User: Which surface of this bacterial VOC family protein does the nanobody cover?
Target: MIDHFEIKVVAFEECRVFYKNVLEPLGIELKWSDENAAGFGLSSEPNVRFLIEKGVSNSKCHIAFSASNKLQVSAFHQAGLSLGGKCNGKPGLRKHYAPNYYAAFLIDPEGNNVESVVYL
Starting nanobody: QVQLVESGGGLVQAGGSLRLSCAASGFTSDFLILYWYRQAPGKEREWVAAILLSGGETEYADSVKGRFTISRDNAKNTVYLQMNSLKPEDTAVYYCYVRHRQDYWGQGTQVTVSA

The predicted pose of the binder on its target:
Amino acid sequence: MIDHFEIKVVAFEECRVFYKNVLEPLGIELKWSDENAAGFGLSSEPNVRFLIEKGVSNSKCHIAFSASNKLQVSAFHQAGLSLGGKCNGKPGLRKHYAPNYYAAFLIDPEGNNVESVVYL
Amino acid sequence: QVQLVESGGGLVQAGGSLRLSCAASGFTSDFLILYWYRQAPGKEREWVAAILLSGGETEYADSVKGRFTISRDNAKNTVYLQMNSLKPEDTAVYYCYVRHRQDYWGQGTQVTVSA
Repeated sequence: MIDHFEIKVVAFEECRVFYKNVLEPLGIELKWSDENAAGFGLSSEPNVRFLIEKGVSNSKCHIAFSASNKLQVSAFHQAGLSLGGKCNGKPGLRKHYAPNYYAAFLIDPEGNNVESVVYL
Repeated sequence: QVQLVESGGGLVQAGGSLRLSCAASGFTSDFLILYWYRQAPGKEREWVAAILLSGGETEYADSVKGRFTISRDNAKNTVYLQMNSLKPEDTAVYYCYVRHRQDYWGQGTQVTVSA
């Protein structure tokens, strides 16, 4: 499937802090960072799976990160709101997607739609 | 450094109650989830209950729903597991667990439910 995914962001420092904090409840940690890029991956693996890089961004994207339970979806959402992220959908079932689809949505500092989801 | 210390285990008759405590300190974030797990002799650890430390959504394993309640006292940095209507099959060592950059497990507290 997808080995890794990268986005470009203008507000790099703000995005690094945002992603570090919203991904940690999902078991995804900052693996490395410098002034221009940051790499994230599962705490259980050495691999980097998600990257942000300082640069010009012209398009907004939608990214969904897997959660293991509903509490992780809630923690993701609360962490983002505490860091100035915007709610784009409260934690809850999305029955129109699937009967067991439980998700929350945030707008990151770059304007991307960021989701956490678990299938109950 | 994160520290987890369980207490409140003991011997109780079936149908009885116990309240376990997990004293939890050293966190740098309130968006952590504290889990209770248990391990019976000869079995793998199984998840029991979880609470979001930032005020308090909870989840329970089906085997304990309606009998166990997880809660938090933020002033004391303590998470509780209230165990009611105890059954012999609830006999296990109970552990609290947090993931915060790495796995943190308490040392465990024994719960024994006699028939």

Expert: Mainly the helical stretch from target K70 to S82, plus N69 just before it, E24 on another helix and S43 in a loop. Numbering is sequential along each chain, not by an antibody scheme. Every structure and outcome here is a model's prediction, not an experimental result.

User: The first round is R99H in the binder's CDR3, where arginine hydrogen-bonds to and packs against target S43. Does it hurt binding?

Expert: No, it is predicted to help, and becomes the best design so far. H99 keeps the hydrogen bond without the packing. A shorter, less flexible side chain may make that bond at lower cost.

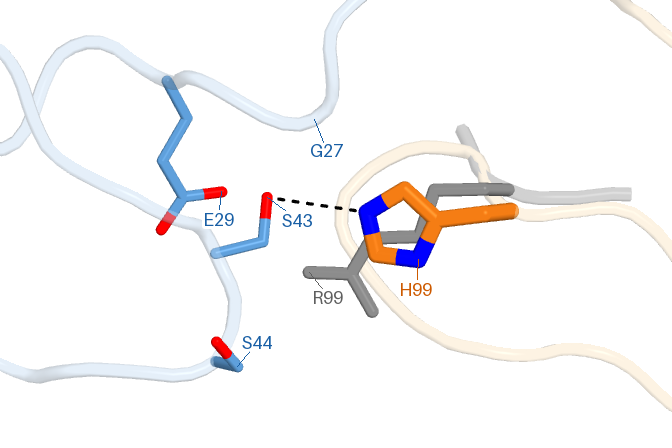
R99H near target E29 and S43, with the old side chain gray, the new one orange and target residues blue. Each close-up shows one of several predicted models, with close polar atoms joined by dashes; some don't hold up in repeat predictions, and the text doesn't count them.

User: Next come L52I and S54R in CDR2, with H99G. Binder L52 packs on target L71, S74 and A75, while S54 hydrogen-bonds to target Q78 and H99 to target S43. Do these compromise binding?

Expert: Yes, predicted binding falls. I52 keeps the same partners, but R54 only grazes Q78 and S82, and G99 has no stable contact. Elsewhere, binder E57 gains a bond to Q78 and H100 packs on E24, while E59 stops packing on K70. The two lost hydrogen bonds may matter, but no single mutation can be blamed.

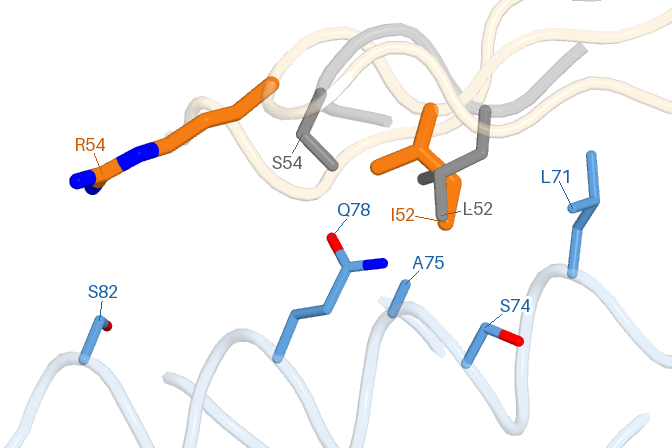
L52I and S54R beside target L71, S74, A75 and Q78.

User: Binder Y35 in CDR1 hydrogen-bonds to target N69. Is the Y35F variant worse at binding?

Expert: Yes, far worse in the prediction, with no reliable placement on the target. Only the hydroxyl is removed, which suggests that its bond to N69 is an anchor.

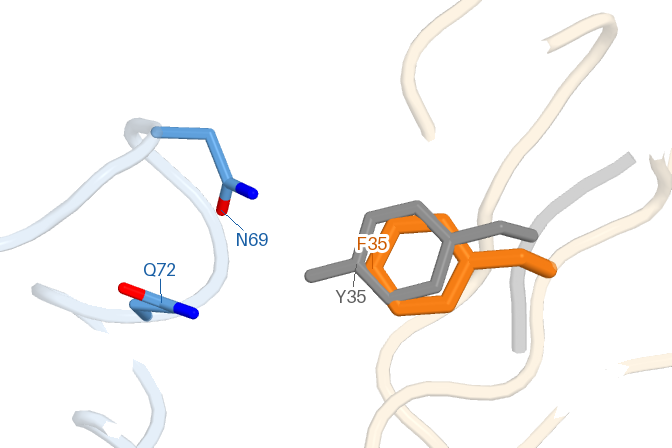
Y35F beside target N69 and Q72.

User: Binder E57 in CDR2 hydrogen-bonds to target S74. Any benefit from E57Y?

Expert: None, it is a predicted liability. Tyrosine rests against S74 and Q78 without that bond, and the packing apparently fails to compensate.

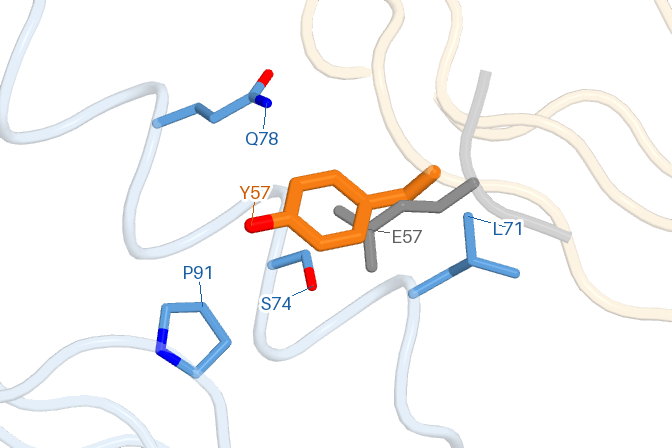
E57Y beside target S74 and Q78.

User: Now E57P, E59K and R101F. Binder E57 bonds to target S74, E59 packs on target K70 and L71 and forms a salt bridge with K70, and R101 lies near the like-charged target K20. Does this weaken or strengthen the association?

Expert: It greatly weakens the predicted association, and no trustworthy pose emerges. Proline cannot make glutamate's bond, and K59 would put a positive charge by K70. Both are plausible causes, but neither is isolated.

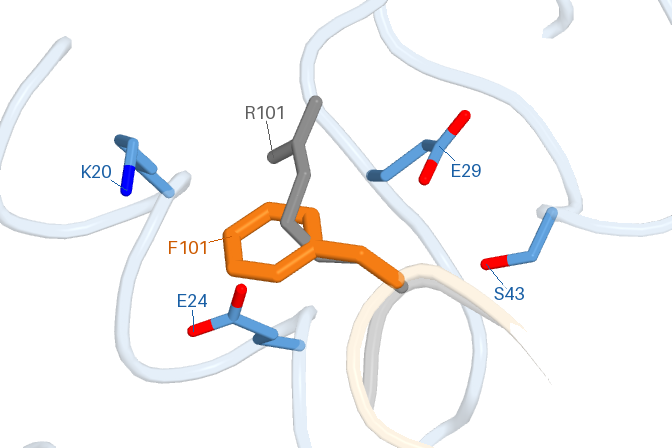
R101F, overlaid on the earlier design's pose, near target K20 and E24.

User: Binder F31 in CDR1 packs on target Q78, A79 and S82. Is F31D favourable?

Expert: No, it is predicted to be strongly unfavourable. Aspartate packs only on A79, although the backbone of binder R101 gains a bond to E24. A small, charged group probably cannot replace the ring's broad nonpolar contact with the helix.

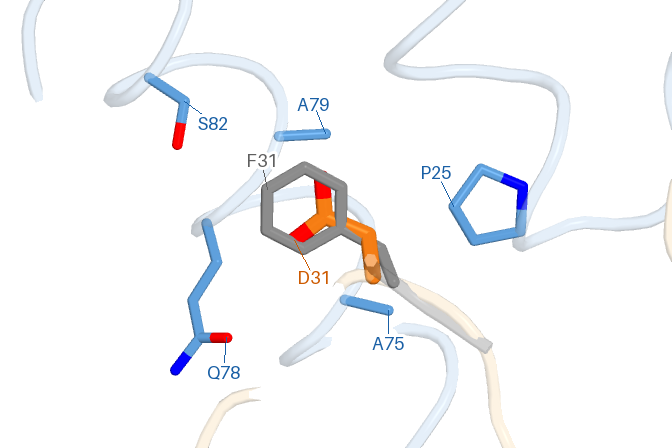
F31D beside target Q78, A79 and S82.

User: Binder I51 in CDR2 just brushes target L71. Does I51V hurt binding?

Expert: No, predicted binding is essentially unchanged, and I51 stays. Valine is equally peripheral, so the missing methyl group probably matters little.

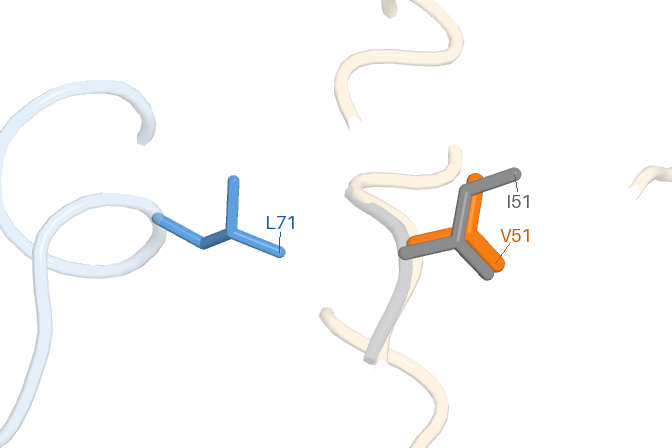
I51V near target L71.

User: Does L52Y, replacing the binder leucine that lies against target L71, S74 and A75, compromise binding?

Expert: Yes, severely, by the prediction. Y52 packs on A75 and Q78 instead. Binder F31 trades Q78 and S82 for N21 and L83, and binder S54 loses its bond to Q78, while S29 gains one to E24. The larger ring seems to push the binder out of register.

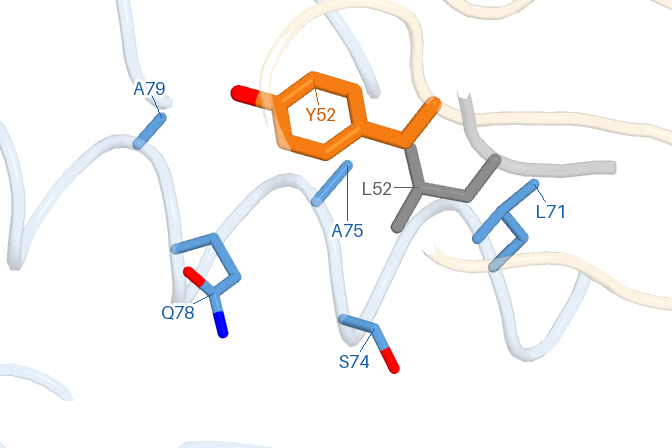
L52Y beside target L71, S74, A75 and Q78.

User: Take S54L, E59N and R101A together. Binder S54 bonds to target Q78, E59 pairs with target K70, and R101 sits near target K20. Is this variant worse than the best design so far?

Expert: Yes, it is computed to bind less well. L54 packs on Q78 and bonds to it through the backbone, and A101 makes a backbone bond to E24. N59 still packs on K70 and L71 but loses the salt bridge, a likely cost that this combination cannot single out.

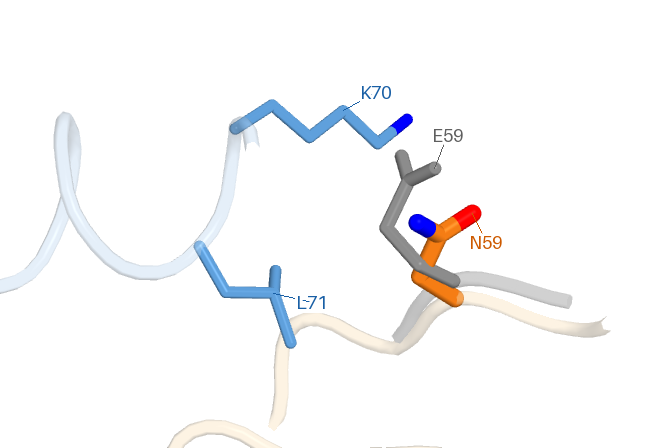
E59N beside target K70 and L71.

User: Any benefit from F31L, I33N and I51R? Binder F31 covers target Q78, A79 and S82, I33 packs on target L71 and Q72, and I51 grazes L71.

Expert: None, they are a large predicted liability, and the binder finds no dependable pose. Shrinking one hydrophobic side chain and making two others polar may undo the packing on the helix, though their separate effects are unknown.

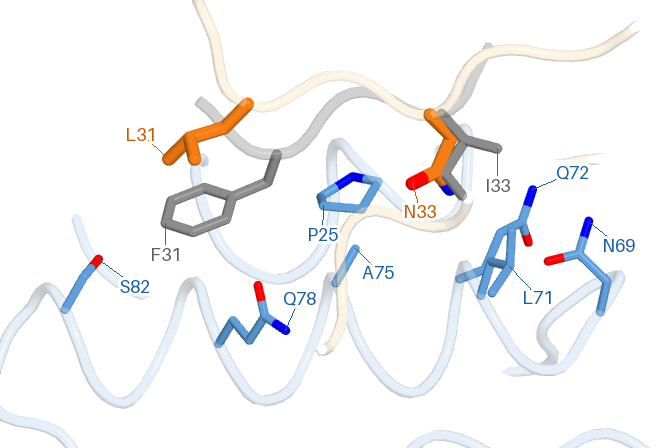
F31L and I33N, overlaid on the earlier design's pose, near target L71, Q72, Q78 and S82.

User: Binder S29 in CDR1 has no stable contact with the target. Does S29Y weaken or strengthen the association?

Expert: It strengthens it in the model, and joins H99 in the best design so far. Y29 packs on target N21, E24 and P25 and hydrogen-bonds to the backbone of N21. Binder H100 also gains packing on E24, and R101 a backbone bond to it. Tyrosine likely reaches a surface that serine is too short to use.

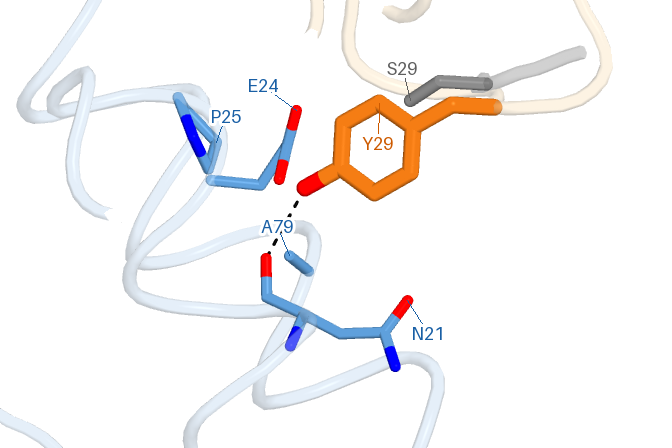
S29Y beside target N21, E24 and P25.

User: Is F31Y favourable, at the binder ring that lies on target Q78, A79 and S82?

Expert: No, predicted binding is far worse. Y31 keeps Q78 and A79 but loses S82, and binder Y29 stops packing on N21. Since aspartate also does badly, this spot seems to suit a wholly nonpolar ring, with little room for a hydroxyl.

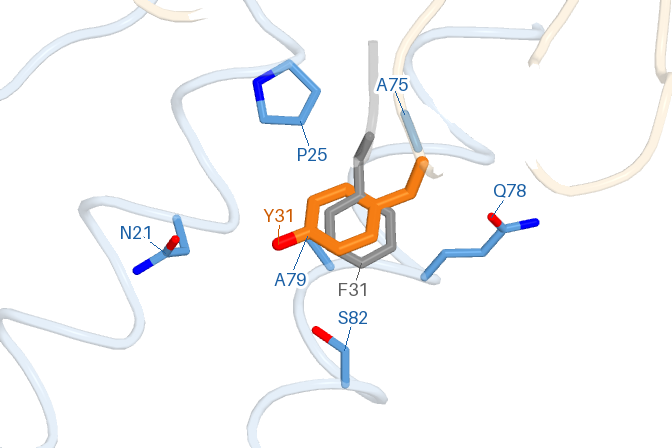
F31Y near target N21, Q78, A79 and S82.

User: Binder S54 hydrogen-bonds to target Q78. Does S54T hurt binding?

Expert: No, the prediction is about the same, and S54 stays. Threonine also carries a hydroxyl and keeps the bond. It adds a backbone bond to Q78, with no evident gain.

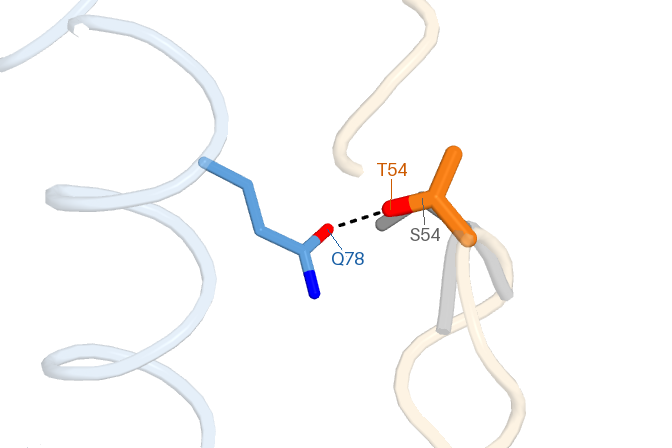
S54T beside target Q78.

User: Does Y35K, replacing the binder tyrosine bonded to target N69, compromise binding?

Expert: Yes, the predicted loss is large. Lysine can donate hydrogen bonds, yet it hardly reaches N69. Together with Y35F, this suggests the site needs a hydroxyl held in place by a rigid ring.

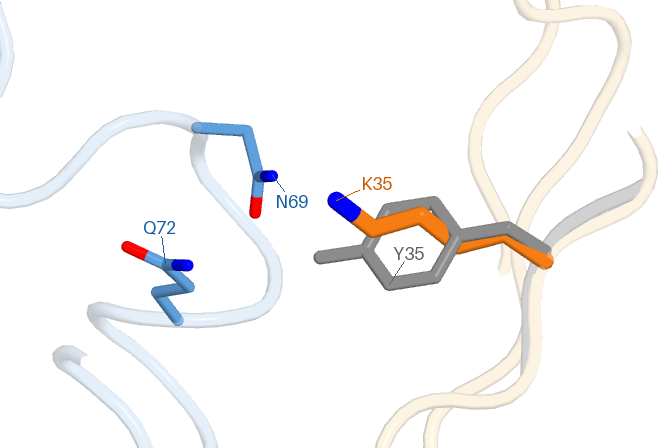
Y35K beside target N69 and Q72.

User: Binder A50 in CDR2 makes only glancing contact with target L71. Is the A50H variant worse?

Expert: Yes, it is expected to bind far worse. H50 packs on N69 and L71, but binder E57 loses its bond to S74 and R101 its backbone bond to E24. The added bulk probably wedges the surfaces out of alignment.

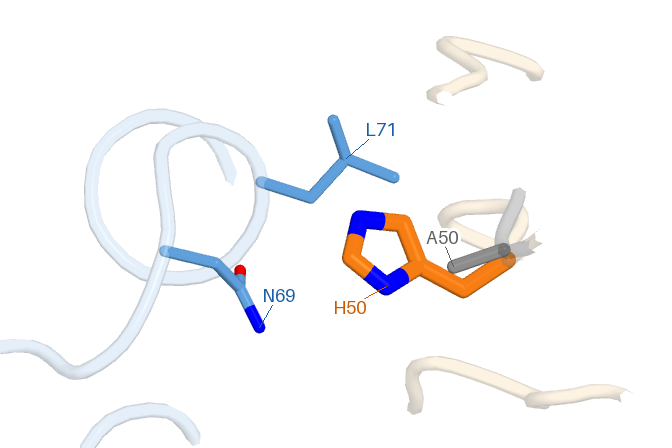
A50H beside target N69 and L71.

User: Next are G55S in CDR2 with R101K and Q102R in CDR3. Binder G55 skims target Q78, R101 lies near target K20 and makes a backbone bond to E24, and Q102 has no lasting contact. Any benefit?

Expert: Yes, a predicted benefit, and all three are carried forward. S55 still only skims Q78, and R102 has no lasting contact either. K101 keeps the backbone bond and, though still positive, is no longer close to K20. That may ease repulsion, but the contacts explain little and no one mutation earns the credit.

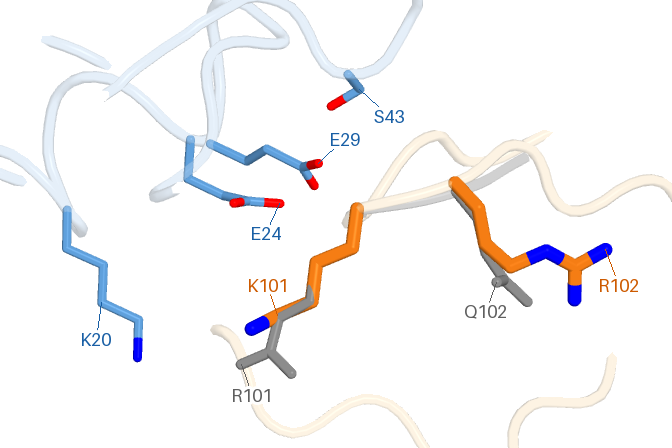
R101K and Q102R near target K20, E24 and E29.

User: Binder T58 in CDR2 lightly touches target L71. Does T58I weaken or strengthen the association?

Expert: Neither, by the prediction, so T58 stays. Isoleucine touches L71 just as lightly, so its extra hydrophobicity probably goes unused.

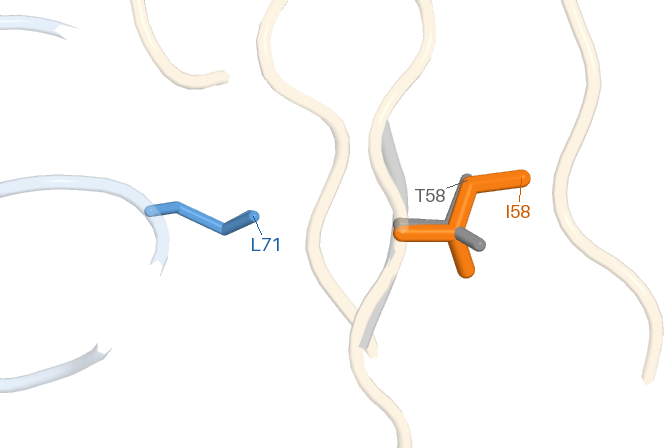
T58I near target L71.

User: Which design comes out best overall?

Expert: The one carrying S29Y, G55S, R99H, R101K and Q102R. It is predicted to bind far better than the start, with a confidently modelled interface.
Final nanobody: QVQLVESGGGLVQAGGSLRLSCAASGFTYDFLILYWYRQAPGKEREWVAAILLSSGETEYADSVKGRFTISRDNAKNTVYLQMNSLKPEDTAVYYCYVHHKRDYWGQGTQVTVSA

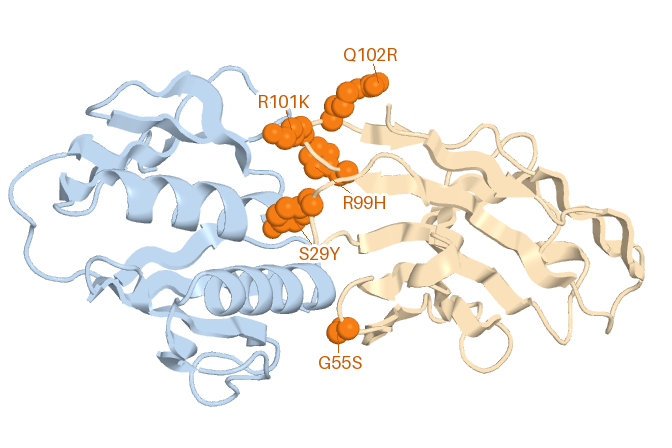
The whole final complex, with the target pale blue, the binder pale orange and side chains that differ from the start as orange spheres.

User: What does this target want from a binder?

Expert: The predictions favour close-fitting nonpolar side chains along the target helix from L71 to S82: binder F31, L52 and probably I33, which is changed only in combination. Around them they favour well-placed polar groups: Y35 for target N69, E57 for S74, serine or threonine at 54 for Q78, and probably E59 for K70. On the other helix, binder Y29 covers N21, E24 and P25, while H100 and the backbone of K101 bond to E24. Histidine is preferred to arginine at binder 99, facing target S43.

Binder positions 51 and 58 tolerate the modest swaps tried. The predictions argue against bulky rings at 50 and 52, polar groups at 31, and giving up the hydrogen bonds at 35 or 57, even in exchange for new packing.